# Mutational analysis of a minibinder against ribonuclease P protein component 1

The target was ribonuclease P protein component 1 from Methanocorpusculaceae, a subunit of the enzyme that matures the 5′ ends of transfer RNAs.

Target sequence: MITPQNILRHELIGLLVSVESSPNRYEEGISGVIVDETRNTLRIHTGNGIKCLEKQCKLLRVTLPDSVQVIIDGNALSVSPTRRVSMRVSPYRKV

Starting minibinder, 63 residues: GKKRYKIKTKGNPKVIFFALEKYKDVFEVDGDVVTFTVDEKDLKYSLENLKNIDVEYEIEELQ

This is the structural model for those sequences.
Amino acid sequence: MITPQNILRHELIGLLVSVESSPNRYEEGISGVIVDETRNTLRIHTGNGIKCLEKQCKLLRVTLPDSVQVIIDGNALSVSPTRRVSMRVSPYRKV
Amino acid sequence: GKKRYKIKTKGNPKVIFFALEKYKDVFEVDGDVVTFTVDEKDLKYSLENLKNIDVEYEIEELQ
């Protein structure tokens, strides 16, 4: 079950996301469902089509299936999806 | 073992994030209520950074 404590090690496809903060101010407020993920990017199905966003240097607001919202540092997601999901949990990073 | 702390704050999530970005990558948010956890080694600096931006906080020690 995805939680704020494990989201960095969970697949993101299917989650609702919006750009909370970006160095490119025109990206702020872009929102939609994540449909693809690479090491450095997310593809988001918005009302205006699919947008491709770089993960780095952004704050991403993600809504979990239970309606809890989290803000995530996009730099922490800049690892390949396969590696990120398989990372070992460190005791100091658990809740 | 290593102790962890749950910190609950109230304020602008962007301001809180940038004050703590060296220590935390994920923040739970509910309106202006921002919640996160830190390891014991980061607690002092996290609290100092929150005080520097005049954010009130509550702390709970986790198992």

The site centred on the target strand running from V68 to D73, flanked by P4, I7, L8 and A76 and by E20, S21 and L59. The starting binder paired with this strand through backbone hydrogen bonds from its D25, F27 and V29 to target D73, I71 and Q69, respectively, while its first helix lay against target E20, S21, L59 and D73. All structures and binding outcomes were computed, and none was measured. Each mutant was built on and compared with the best design so far, termed the incumbent. Mutations always refer to the binder.

1. R4Q+V26W was predicted to be strongly destabilizing for binding. In the starting design, V26 on the second strand nestled against target P4, I7, L8, V70 and I72, whereas R4 on the first strand had no persistent contact. The mutant could not be placed reliably on the target. Tryptophan may have been too bulky for this hydrophobic patch, although neither mutation was tested alone.

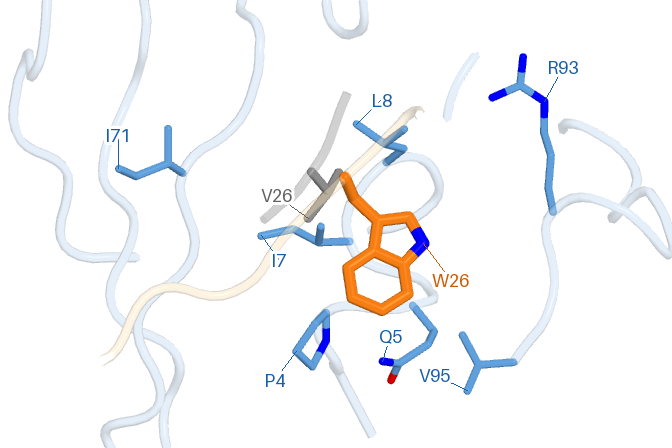
V26W overlaid on the incumbent's pose near target P4, I7 and L8, with the old side chain in gray, the new one in orange and target residues in blue. These views use one predicted model apiece and draw its polar contacts as dashes; the text follows the consensus of the predictions, so the two can differ.

2. R4A+F17S fell far short of the incumbent in predicted binding. Binder F17, on the first helix, had rested against target L59 and D73, and no dependable complex emerged for the mutant. The loss could not be assigned to those contacts, because R4, although not a steady partner of the target, changed too.

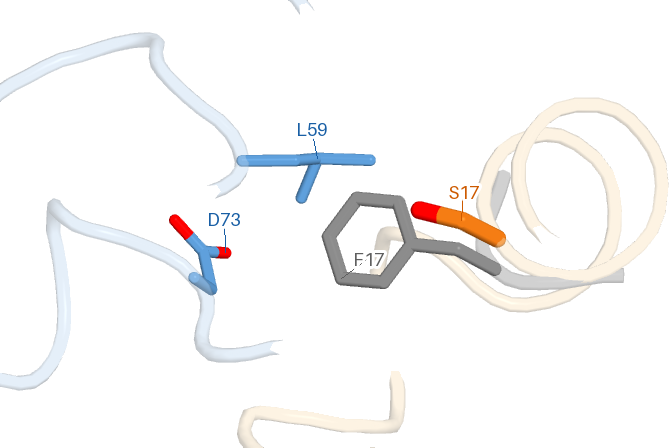
F17S beside target L59 and D73.

3. With E21R, the expected result was an improvement in binding, and this mutant became the incumbent. The loop glutamate had made no lasting contact, while the arginine grazed target D73 and N75. Replacing a negative charge with a positive one near the acidic D73 probably improved the electrostatic match, even without close packing.

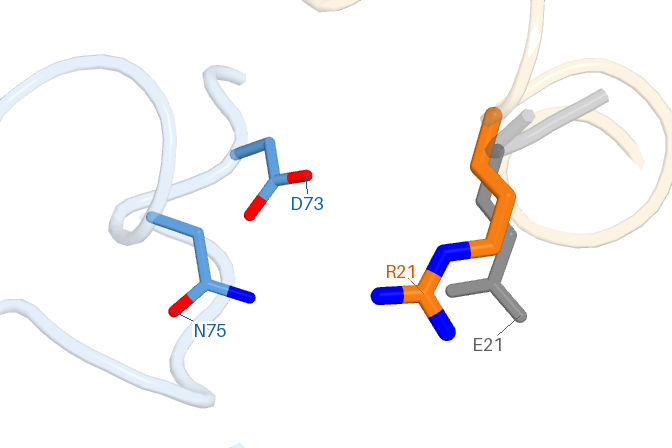
E21R with target D73 and N75.

4. For F17W+V29I, computed affinity was lower than the incumbent's. Binder W17 retained the packing against target L59 and D73 and added a hydrogen bond to D73. On the second strand, I29 kept the backbone bond to target Q69 and the packing with Q69 and I71, and also reached V70. These added contacts did not explain the decline.

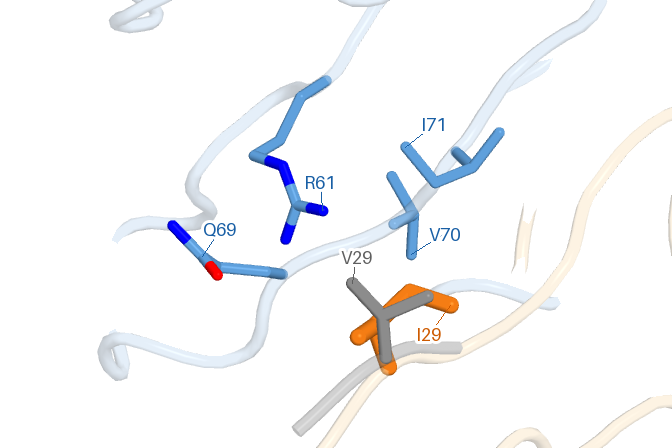
V29I among target R61, Q69, V70 and I71.

5. The single mutation V29H was modelled as severely destabilizing for binding. Valine had bonded to the backbone of target Q69 and lain against Q69 and I71, but with histidine the binding mode was uncertain. A compact, β-branched residue favors strand geometry, and the larger, more polar imidazole presumably fitted this end of the pairing poorly.

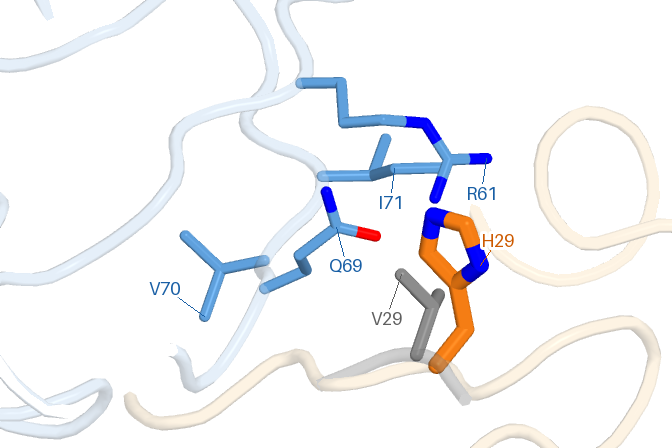
V29H superimposed on the incumbent's pose, with target R61, Q69, V70 and I71.

6. F17N+V26W was predicted to underperform the incumbent by a wide margin. It altered both the helix contact with target L59 and D73 and the valine seated against target I7, L8 and V70, and yielded no credible docked structure. This second setback with W26 was consistent with crowding, though N17 could have contributed.

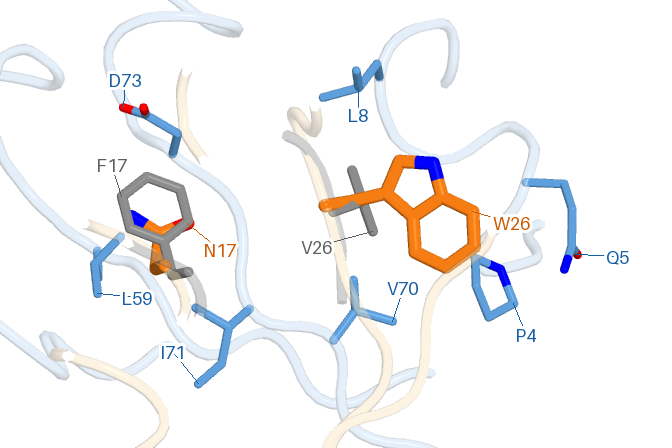
F17N+V26W near target P4, L8, L59, V70 and D73.

7. Introducing D25Y+E28M led to a predicted loss of binding. In the binder loop, Y25 preserved the backbone bond to target D73 and the contact with A76, removed a close pairing of negative charges, and added packing against D73 and Y92. On the strand, M28 touched target P4 as well as V68. These apparently favorable changes left the result unexplained.

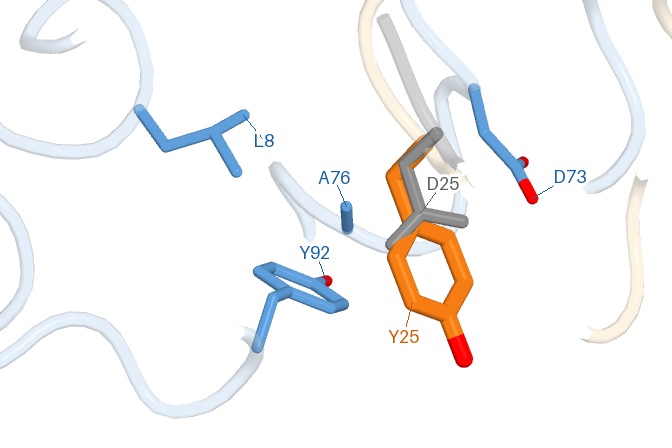
D25Y with target L8, D73, A76 and Y92.

8. K14Y+V26D had far lower modelled affinity than the incumbent. Binder K14, on the first helix, had leaned on target E20 and hydrogen-bonded to its backbone. The mutant had no well-defined placement. Burying aspartate in the hydrophobic patch that held V26 would be costly, which offered a likely explanation without excluding an effect of Y14.

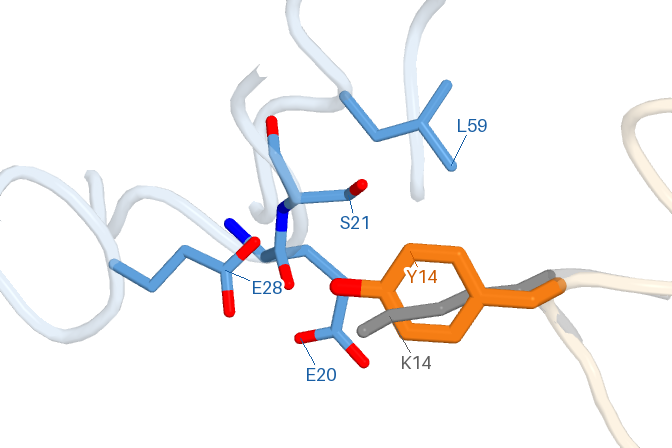
K14Y overlaid on the incumbent's pose beside target E20, S21, E28 and L59.

9. The computed verdict on F27G+E28D was a large destabilization of binding. Binder F27 had supplied the central backbone bond to target I71, and its neighbor E28 had lain against target V68. No trustworthy arrangement was found for the mutant. Glycine and aspartate are both poor strand formers, so together they may have loosened the pairing edge.

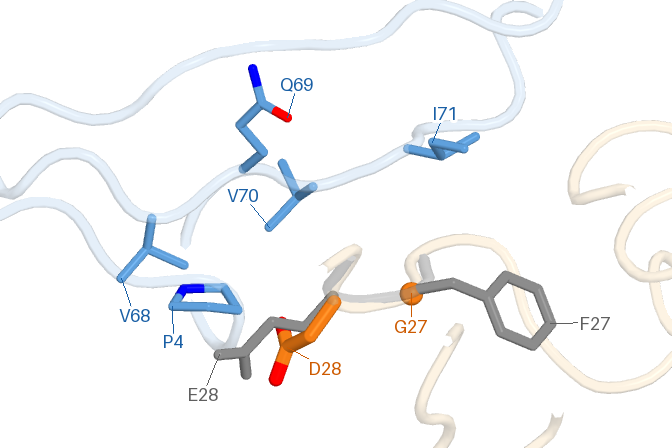
F27G+E28D alongside target P4 and V68 to I71.

10. K14A+D25N performed far below the incumbent in the binding predictions. Alanine removed the lysine side chain that had engaged target E20, and asparagine neutralized the aspartate beside target D73 and A76. The modelled complex was too uncertain to interpret. Any relief of charge repulsion was evidently insufficient, but the two effects could not be separated.

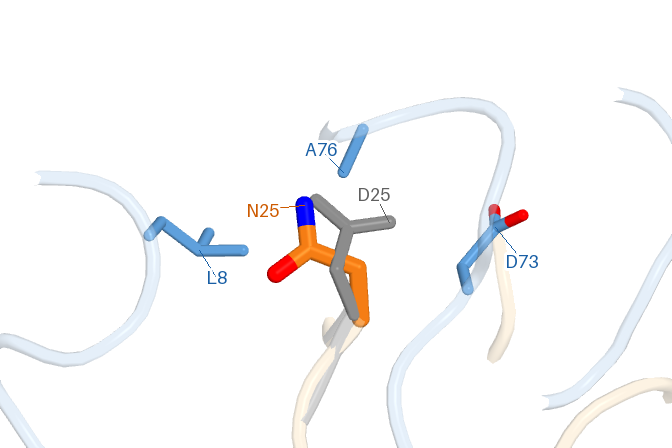
D25N near target L8, D73 and A76.

11. When the binder took on F17Y+F27L, predicted binding weakened. Y17 still lay against target L59 and D73 and gained hydrogen bonds to D73 and K94, while L27 maintained the backbone bond to target I71. The contacts revealed no clear cause. As in mutant 4, extra hydrogen bonding from position 17 did not ensure a better design.

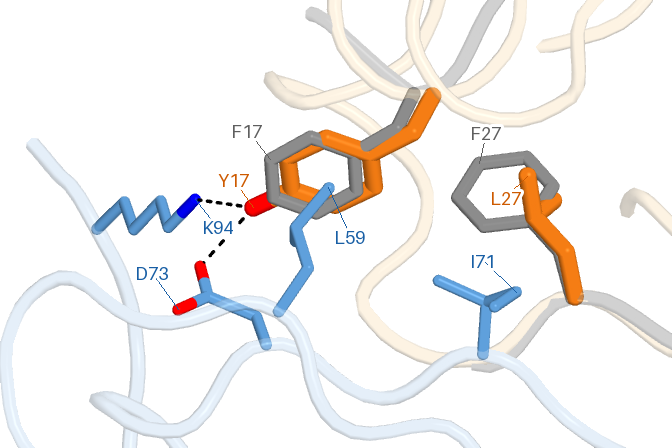
F17Y+F27L with target L59, I71, D73 and K94.

12. For F17W+F18K, predicted affinity was far higher, and both helix mutations were carried forward. W17 kept the contacts with target L59 and D73 and hydrogen-bonded to D73. Neither the incumbent's F18 nor the new K18 touched the target consistently. Elsewhere, binder K14 gained a salt bridge to target E28, and binder F27 and V29 gained packing against target I71 and V70, respectively. Because W17 had also appeared in mutant 4, the contrast pointed to K18, retention of V29, or both, perhaps through a subtle reseating of the binder.

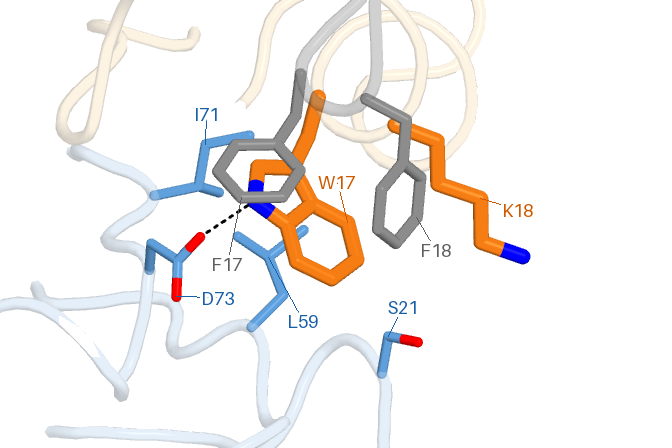
F17W+F18K facing target S21, L59, I71 and D73.

13. D25P was calculated to be highly destabilizing for binding. Aspartate had bonded to the backbone of target D73 and rested on A76, whereas proline only brushed target I71 and Y92. Target D73 also lost its hydrogen bond with binder W17 and its salt bridge with binder R21, and binder F27 no longer packed against target I71. Proline lacks an amide hydrogen and restricts the backbone, so it probably opened this end of the pairing and disturbed its neighbors.

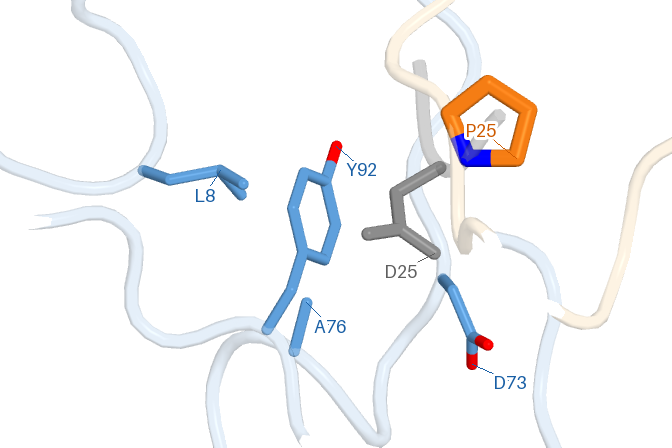
D25P among target L8, D73, A76 and Y92.

14. P13I+V29D greatly underperformed the incumbent in modelled binding. P13, on the binder helix, had only skimmed target R61 and I71, while V29 had engaged target Q69, V70 and I71. The mutant adopted no convincing bound orientation. Together with V29H, this suggested that position 29 tolerated polar residues poorly, although I13 remained a possible contributor.

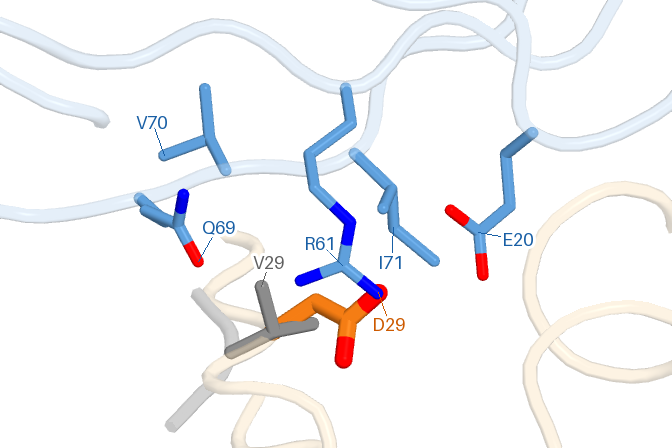
V29D placed on the incumbent's pose near target R61, Q69, V70 and I71.

15. Adopting W17A+K24S produced a predicted improvement in binding, and the mutant became the incumbent. A17 gave up the tryptophan's contacts with target L59 and D73 and sat against I71. In the loop, S24 lightly touched target K94, where K24 had lacked a regular partner. Binder R21 gained packing with target L59, and binder E28 with target P4, while binder V26, F27 and V29 lost packing with target I72, I71 and V70, respectively. The smaller residue may have made room for R21, but neither mutation could be credited alone.

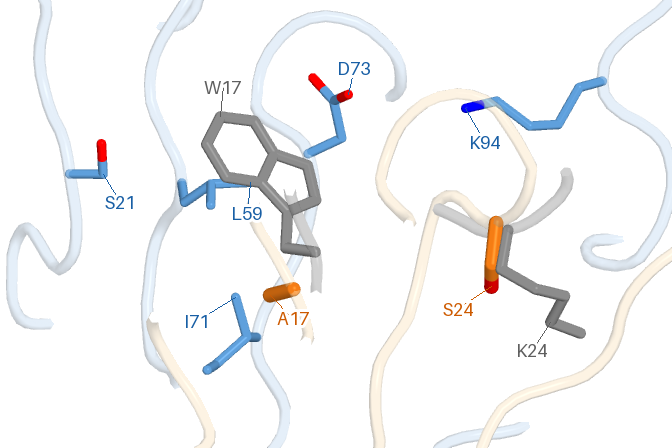
W17A+K24S with target L59, I71, D73 and K94.

16. The expected affinity of S24D+V26S was far below the incumbent's. Binder S24 had lain at the fringe of the interface near target K94, and V26 against target I7, L8 and V70. The mutant's position on the target was unresolved. Serine probably offered that patch too little nonpolar surface, and another acid next to binder D25 may have added a penalty.

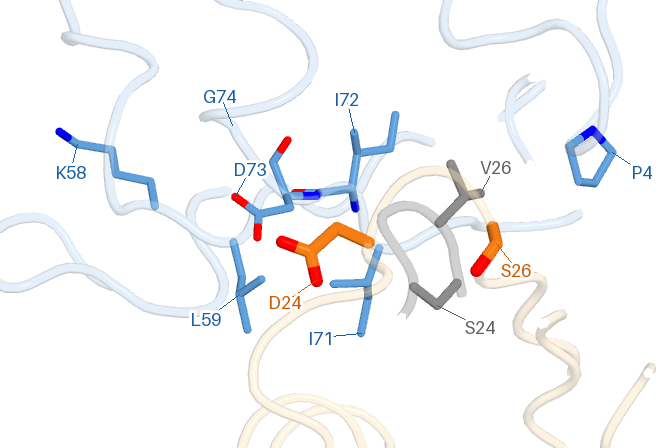
S24D+V26S mapped onto the incumbent's pose, with target P4, K58, L59, I72 and D73.

17. K18N+D25E was predicted to be roughly neutral for binding and was not retained. Where K18 had made only glancing contact with target S21 and L59, N18 hydrogen-bonded to S21 and packed against L59. E25 preserved the backbone bond to target D73 and the contact with A76, without the close approach of like charges. These local refinements brought no evident net gain.

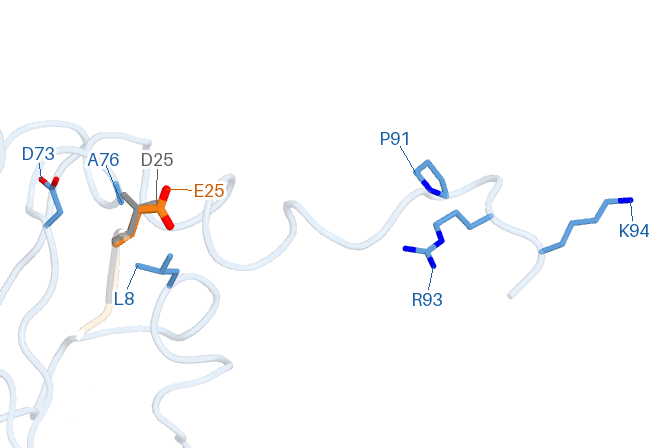
D25E near target D73, A76, R93 and K94.

18. R4L+A17G performed much like the incumbent in computed binding, and the incumbent was kept. Position 4 had no sustained target contact with either residue. G17 lost the alanine's packing against target I71 and scarcely reached L59, while binder F27 regained contact with I71, possibly in compensation. A side chain at position 17 thus appeared dispensable in this background.

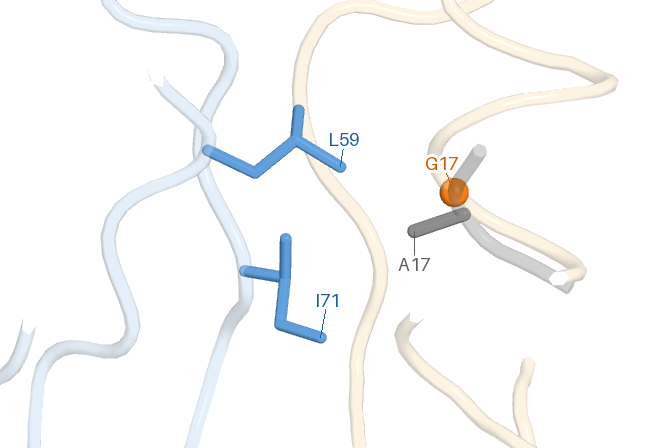
A17G beside target L59 and I71.

The best design overall was mutant 15, which carried F17A+F18K+E21R+K24S relative to the start. It was predicted to bind far better than the starting design, and its interface was modelled with confidence.

Final sequence: GKKRYKIKTKGNPKVIAKALRKYSDVFEVDGDVVTFTVDEKDLKYSLENLKNIDVEYEIEELQ

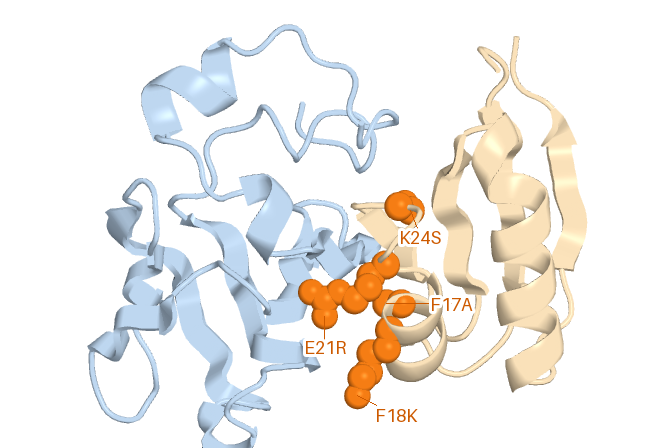
The final complex, with the target in pale blue, the binder in pale orange and the side chains that differ from the start as orange spheres.

Taken together, the predictions favored a binder that paired its backbone with target D73, I71 and Q69 through positions 25, 27 and 29. The preferred strand had valine at 26 against target I7, L8 and V70, phenylalanine at 27, glutamate at 28 against target P4 and V68, and valine at 29 against target Q69 and I71. Every mutant that altered this strand fared worse, although most carried a second mutation. Position 25 accommodated aspartate or, alongside N18, glutamate.

Around the strand, the predictions favored basic residues facing the target's acids: binder K14 formed a salt bridge with target E28 and bonded to the E20 backbone, and binder R21 formed a salt bridge with target D73 while covering L59. The backbone of binder K22 also bonded to target K94. With R21 and S24 present, a small residue sufficed at position 17, and lysine or asparagine suited position 18. The models argued most directly against proline at 25 and histidine at 29 and, from paired mutations, against bulky or polar residues at 26 and poor strand formers at 27 to 29.